# Reading a nanobody's interface with thioredoxin

The starting design is a 124-residue nanobody, modelled with its CDR3 loop lying along a strand of thioredoxin from Sporolactobacillus. Every structure and outcome here is computed rather than measured, and could be mistaken.

Target sequence: MKAIESVEEFQKVISGPKTVIIKFETTWCPDCKRLNMYVDDIVKDFKFEWFSADRDKFPDLGKDYQVLGIPSLLAFKNGKKTAHLRADDQSPEEIRDYLKTIDA

Starting nanobody: QVQLVESGGSLVQPGGSLRLSCAASGRTSSVFTMGWFRQAPGKEREFVAAIHLYKGSTNYADSAKGRFTLSRDNTKNTVYLQMNSLKPDDTAVYYCAASLDYNIGTTEEEYDYWGQGTQVTVSS

Structure prediction before any mutation:
Amino acid sequence: MKAIESVEEFQKVISGPKTVIIKFETTWCPDCKRLNMYVDDIVKDFKFEWFSADRDKFPDLGKDYQVLGIPSLLAFKNGKKTAHLRADDQSPEEIRDYLKTIDA
Amino acid sequence: QVQLVESGGSLVQPGGSLRLSCAASGRTSSVFTMGWFRQAPGKEREFVAAIHLYKGSTNYADSAKGRFTLSRDNTKNTVYLQMNSLKPDDTAVYYCAASLDYNIGTTEEEYDYWGQGTQVTVSS
Repeated sequence: MKAIESVEEFQKVISGPKTVIIKFETTWCPDCKRLNMYVDDIVKDFKFEWFSADRDKFPDLGKDYQVLGIPSLLAFKNGKKTAHLRADDQSPEEIRDYLKTIDA
Repeated sequence: QVQLVESGGSLVQPGGSLRLSCAASGRTSSVFTMGWFRQAPGKEREFVAAIHLYKGSTNYADSAKGRFTLSRDNTKNTVYLQMNSLKPDDTAVYYCAASLDYNIGTTEEEYDYWGQGTQVTVSS
């Protein structure tokens, strides 16, 4: 999963016509580490573009999109947030159920 | 672009009941949560109840538990708040809110769309 390296890159990747999933996380977060143990299997099962964003590195993005908890999985299409999941207390099955509701 | 329209607010006596409705229209396919907040005069707007439109799970504020019941009709994109055993302290403007959040939130910041509010007054 590619990490976002700048706000400009973030704006570019969310602006496309296909749904992009942004995983907001931090390096210190235990729930983020737990998700990372199985997230690759989930990514393989869904035809979205996936990126990660460090909320400590990009605090304004966290504020702008109301990322109140980590990890969070936000969907974007055509520059707009279309869905939001706080994934800190979600099972892999619950995360899959969320992703099934999102249009590609 | 989701529009929310509340209805059902009225004047009632203590111990009475009311049913509030909130109808959602527009781009509702990504609305996962709908709920109610209320604001009494001179107070901050506070969470009352919310329901997940896909899972059907609910969350109630302590002040609402046992007296208020939230339900949904997904064929009409509508949620209902049945309020029983009303008290003067329930007097407030009740706002419908909707969220792109798959988790039920209890704070204003977690809700993306808001209605104009409907007045509930409980007095003798």

Numbering runs sequentially along each chain, not by an antibody scheme. In CDR3, L100 and Y102 form backbone hydrogen bonds with target H84, while D101 rests against it. N103 bonds to the backbone of target R86, and E110 forms a salt bridge with that arginine. From the other loops, S30 bonds to the target's T82 backbone, and F32 and Y54 lean on a target helix.

Each trial mutates the parent, meaning the best design so far.

## Against the helix

Q: Should the Y102F variant bind worse than the parent?

A: Yes, it is predicted to bind worse. The binder's Y102 sits against target L85 and Y98, and without its hydroxyl the model finds no reliable pose. The hydroxyl may matter, although the contacts show no partner for it. The parent stays.

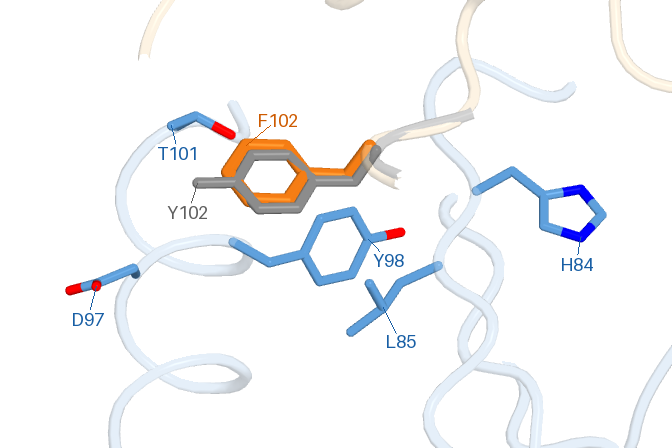
Y102F beside target H84, L85 and Y98, with the old side chain gray, the new one orange and target residues blue. Only one of the repeated predictions is pictured each time, with dashes for its possible hydrogen bonds; the text goes by what most predictions agree on, which may be fewer bonds.

Q: Could S30I+F32I boost binding?

A: No, the prediction is weaker binding, so neither is kept. In CDR1, these mutations remove the serine that bonds to target T82 and the ring covering target A83, Y98 and T101. The variant has no dependable pose, and either change could be responsible.

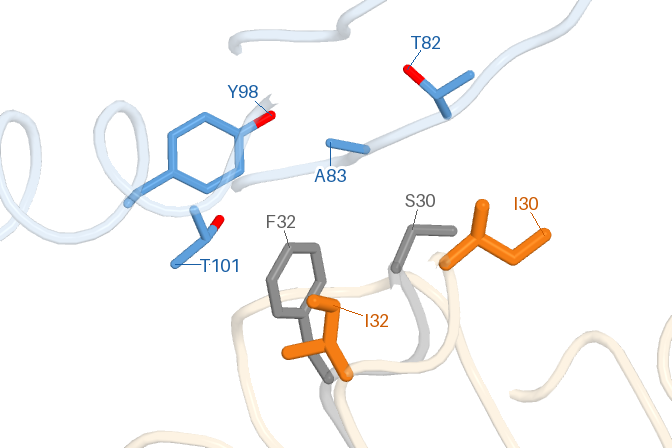
S30I+F32I with target T82, A83, Y98 and T101.

## Between the strand and the neighbouring loop

Q: Does binding get worse or better with D101Y?

A: Far better, the model predicts. The binder's short aspartate touches only target H84. Tyrosine keeps that contact and hydrogen-bonds to the backbone of target Q66, so its longer reach probably helps by bridging strand and loop. This variant becomes the parent.

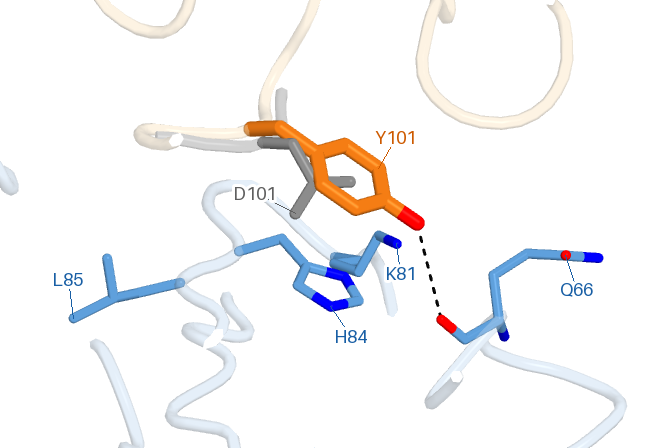
D101Y with target Q66, K81, H84 and L85.

Q: Should E109I bind worse than this parent?

A: No, it is expected to bind better. This CDR3 glutamate only grazes target Q66, whereas isoleucine settles against it. A nonpolar side chain is plausibly easier to bury there than a charged one. E109I is carried forward.

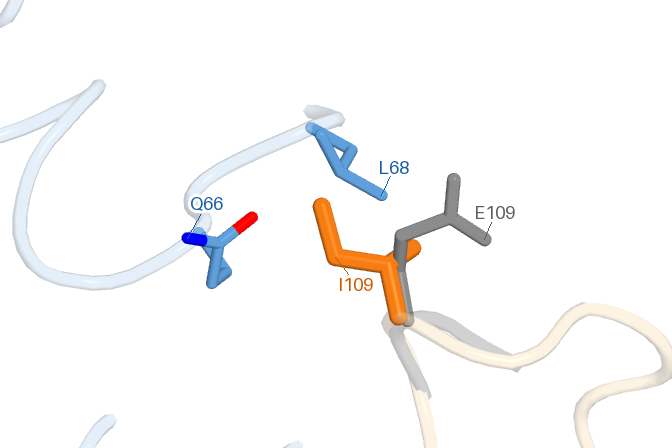
E109I near target Q66 and L68.

Q: Could L100I+Y101W strengthen binding?

A: Yes, predicted binding improves, and the pair joins the parent. I100 keeps leucine's contacts with target K81, T82 and H84, and adds A83. W101 gives up the bond to target Q66 but spreads its larger ring over Q66, L68, H84 and R86. The gain comes despite losing the binder's S30 hydrogen bond and E110 salt bridge. This trial alone cannot divide the credit.

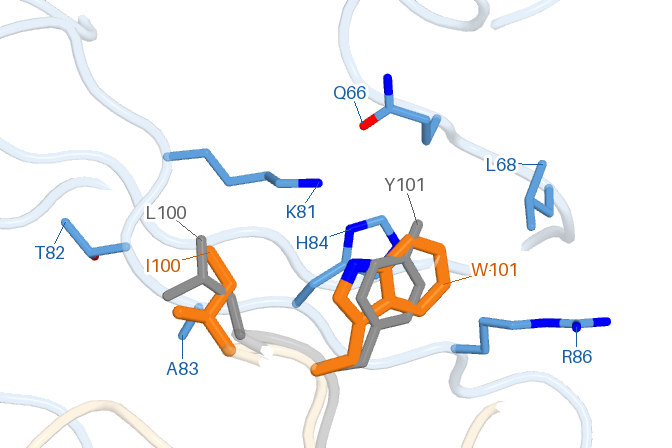
L100I+Y101W among target Q66, L68, K81, A83, H84 and R86.

Q: Does reverting one of them, with I100L, make binding worse or better?

A: Most likely neither: the computed outcome is about level. Leucine loses target A83, while the binder's S30 regains its bond to T82. With the two isomers performing alike, tryptophan probably drove the previous gain. The parent keeps I100.

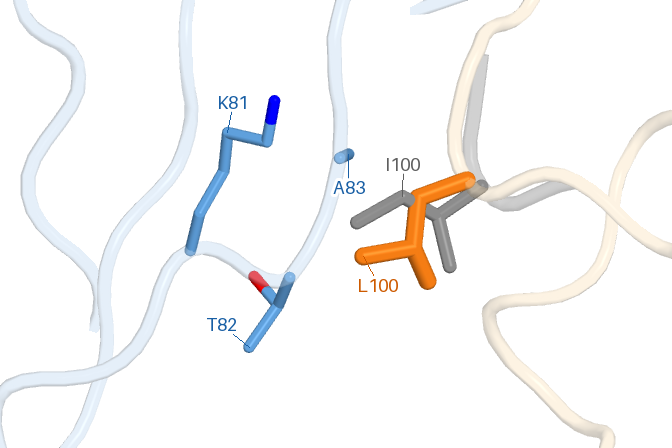
I100L beside target K81, T82 and A83.

Q: Should E110W bind worse than the parent?

A: Yes, far worse in the prediction. The binder's E110 now only brushes target L68. Tryptophan lies against both L68 and R86, and draws the binder's I109 into contact with L68, but W101 loses R86. The new ring may compete with W101, and it also removes a negative charge near the arginine. E110 stays.

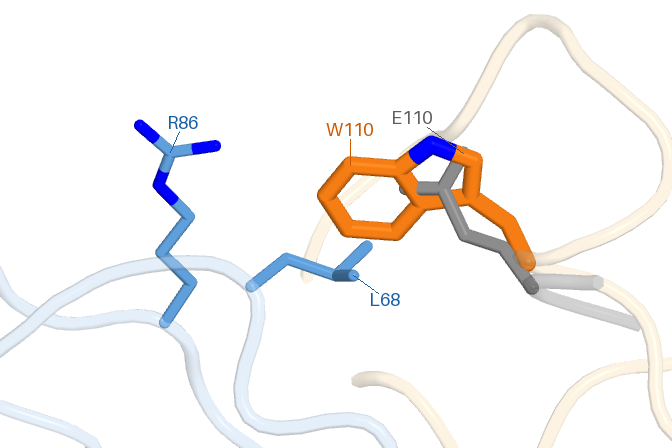
E110W with target L68 and R86.

## Along the strand

Q: Could Y102D improve binding?

A: No, modelled binding falls sharply, and the mutation is dropped. No credible pose emerges. Aspartate is probably too short and polar to replace the ring against target L85 and Y98, and it would bring negative charge toward the target's acidic E94 and D97.

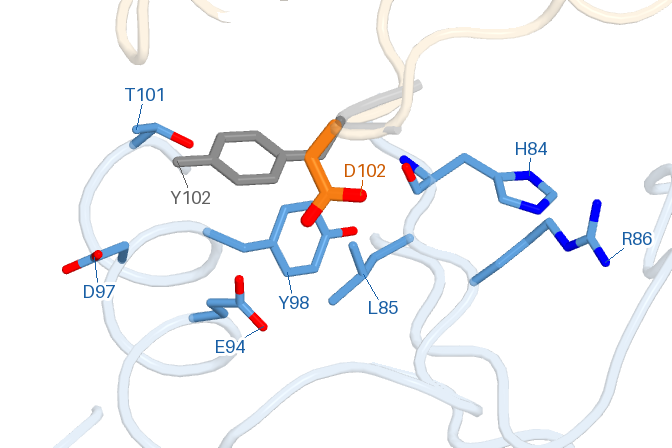
Y102D, laid onto the parent's pose, near target L85, E94, D97 and Y98.

Q: Is binding worse or better with W101D?

A: Much worse, by prediction. Restoring the original aspartate gives up target Q66, L68 and R86, leaving only H84. This supports the idea that the position needs a broad ring to span the surface, and W101 remains.

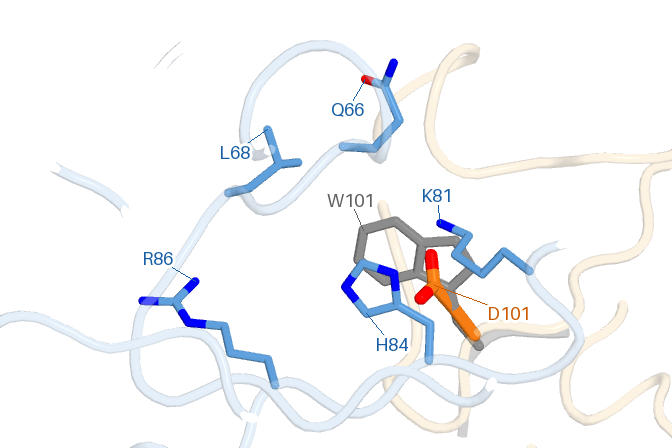
W101D with target Q66, L68, H84 and R86.

Q: Should I100W bind worse than the parent?

A: Yes, it is expected to bind far worse and is set aside. Tryptophan keeps target K81, T82 and the backbone bond to H84, losing A83. Leucine has the same partners without the penalty, so the contacts do not explain this result. The bulky ring may simply fit poorly.

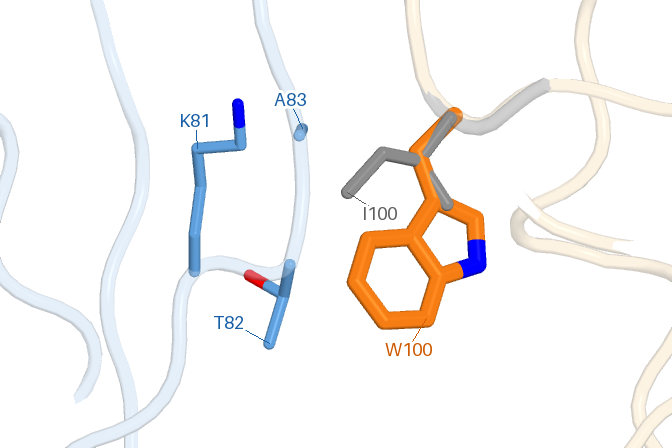
I100W against target K81, T82 and A83.

Q: Could N103T boost binding?

A: No, a large loss is predicted. The binder's asparagine rests on target R86 and hydrogen-bonds to its backbone. Threonine does neither, and only skims target L85 and Q90. Though also polar, it probably lacks the reach and geometry of the amide. N103 is retained.

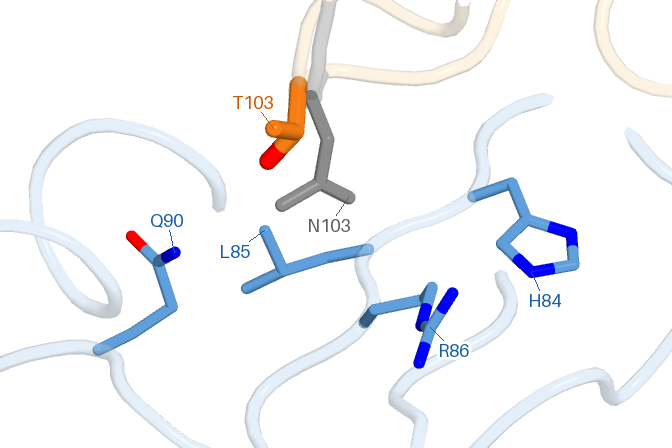
N103T near target L85, R86 and Q90.

Q: Does I100H leave binding worse or better?

A: Worse, according to the model, so the parent is unchanged. Histidine keeps target T82 and the backbone bond to H84 but loses K81 and A83. A flat, polar ring seems to suit this spot less than a branched hydrocarbon does.

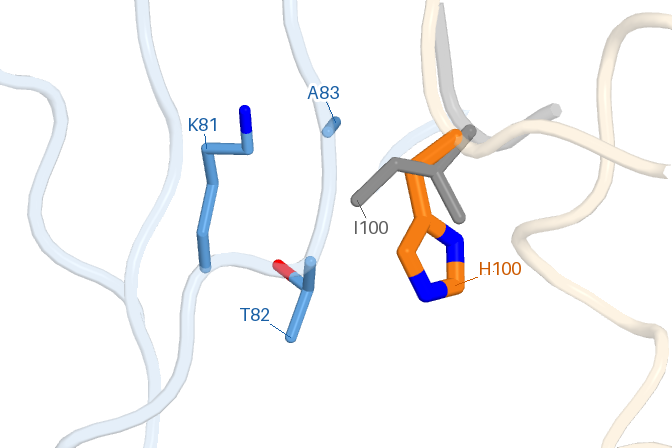
I100H alongside target K81, T82 and A83.

## Where strand and helix meet

Q: Should Y102K bind worse than the parent?

A: Yes, computed binding is far worse, and lysine is not adopted. Again the model cannot place the binder with confidence. With both charges faring badly, the likelier problem is putting a charged group where a ring lay against target L85 and Y98.

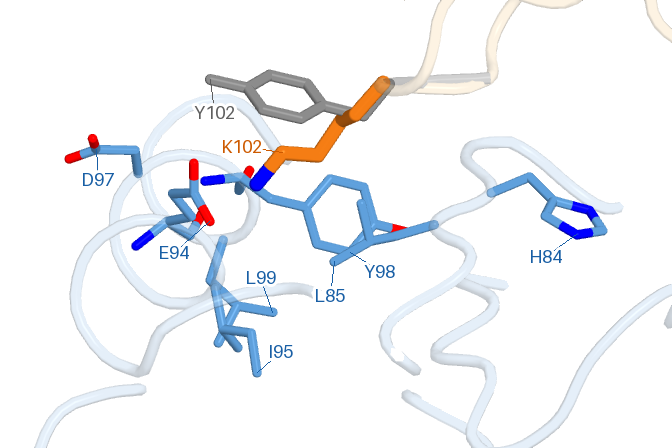
Y102K, laid onto the parent's pose, near target L85, E94, D97 and Y98.

Q: Could Y102M strengthen binding?

A: No, it is predicted to weaken binding greatly. Methionine preserves the backbone bond to target H84 and the contacts with L85 and Y98, though the binder's Y54 slips off target T101. The local contacts do not account for so large a drop. Given that phenylalanine also falls short, both ring and hydroxyl may matter. Y102 stays.

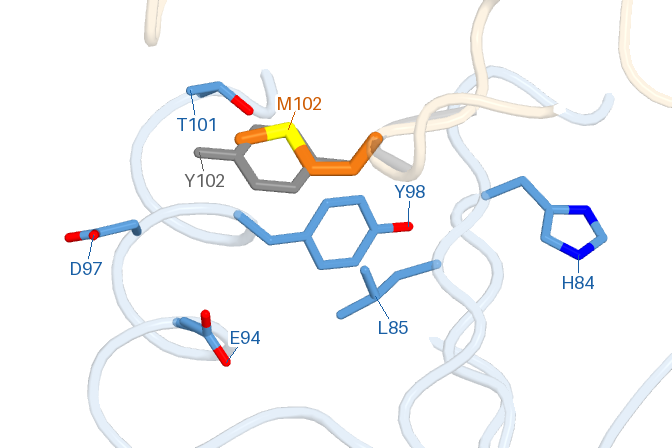
Y102M with target H84, L85 and Y98.

Q: Is binding worse or better with Y54L?

A: Neither, most likely, as predicted binding is about the same. In CDR2, leucine rests on target T101 just as tyrosine does, and the binder's E110 picks up contact with target L68. The spot seems not to require a ring, but with no gain the parent keeps Y54.

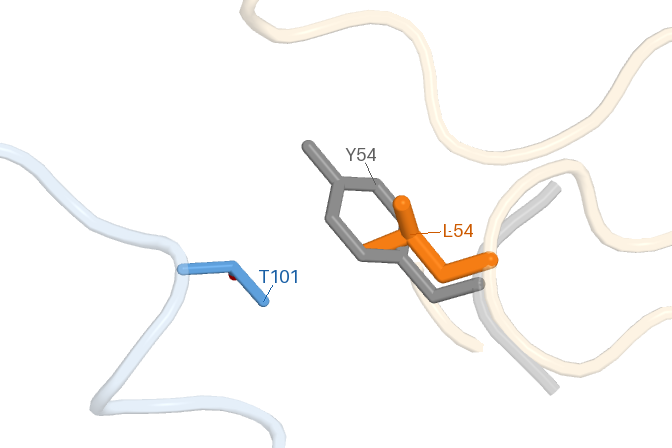
Y54L next to target T101.

## The strand around K81

Q: Should I100P bind worse than the parent?

A: Yes, the model expects weaker binding, and proline is not kept. A backbone bond to target H84 survives, but the side chain loses K81, T82 and A83, while the binder's S30 comes to rest on T82. Proline's compact ring probably cannot reach the surface that isoleucine covers.

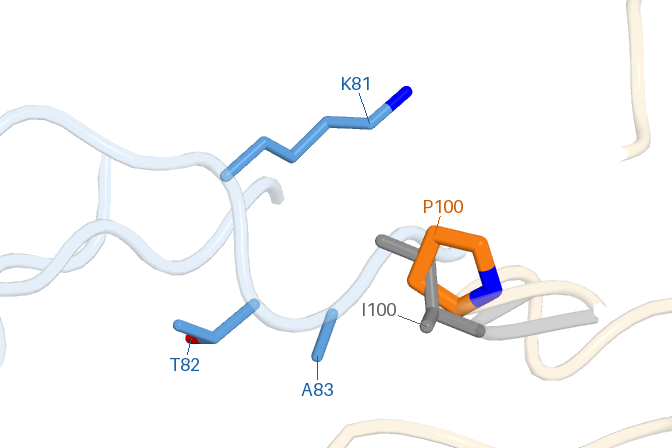
I100P with target K81, T82 and A83.

## What this target wants

The best design differs from the start by L100I+D101W+E109I. It is predicted to bind far better, with a confidently modelled interface.

Final nanobody: QVQLVESGGSLVQPGGSLRLSCAASGRTSSVFTMGWFRQAPGKEREFVAAIHLYKGSTNYADSAKGRFTLSRDNTKNTVYLQMNSLKPDDTAVYYCAASIWYNIGTTEIEYDYWGQGTQVTVSS

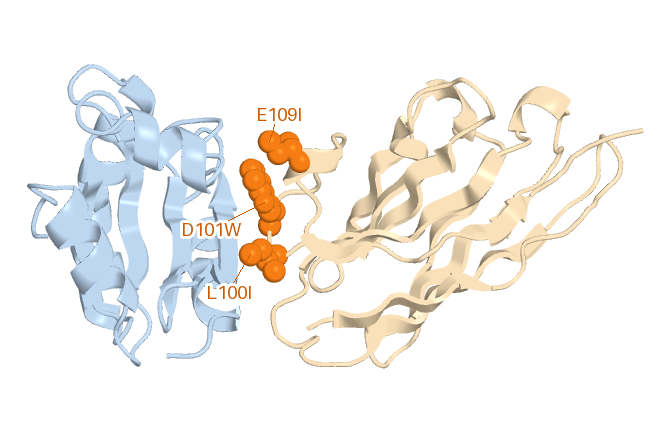
The final complex, with the target pale blue, the binder pale orange and side chains that differ from the start as orange spheres.

The predictions favor a CDR3 that bonds to the target's H84 through the backbone at binder positions 100 and 102, with specific side chains along that stretch. Position 100 prefers isoleucine or leucine against target K81 and T82. Position 101 wants a large aromatic, best of those tried a tryptophan spanning target Q66, L68, H84 and R86. Position 102 wants tyrosine against target L85 and Y98, and 103 an asparagine bonded to the R86 backbone. At 109, isoleucine beats glutamate against target Q66.

On the helix side, the binder's 54 accepts tyrosine or leucine, while S30 and F32, tested only together, are safest left alone. The predictions argue against tryptophan, histidine or proline at 100, aspartate at 101, every tested replacement of Y102, threonine at 103, and a second tryptophan at 110.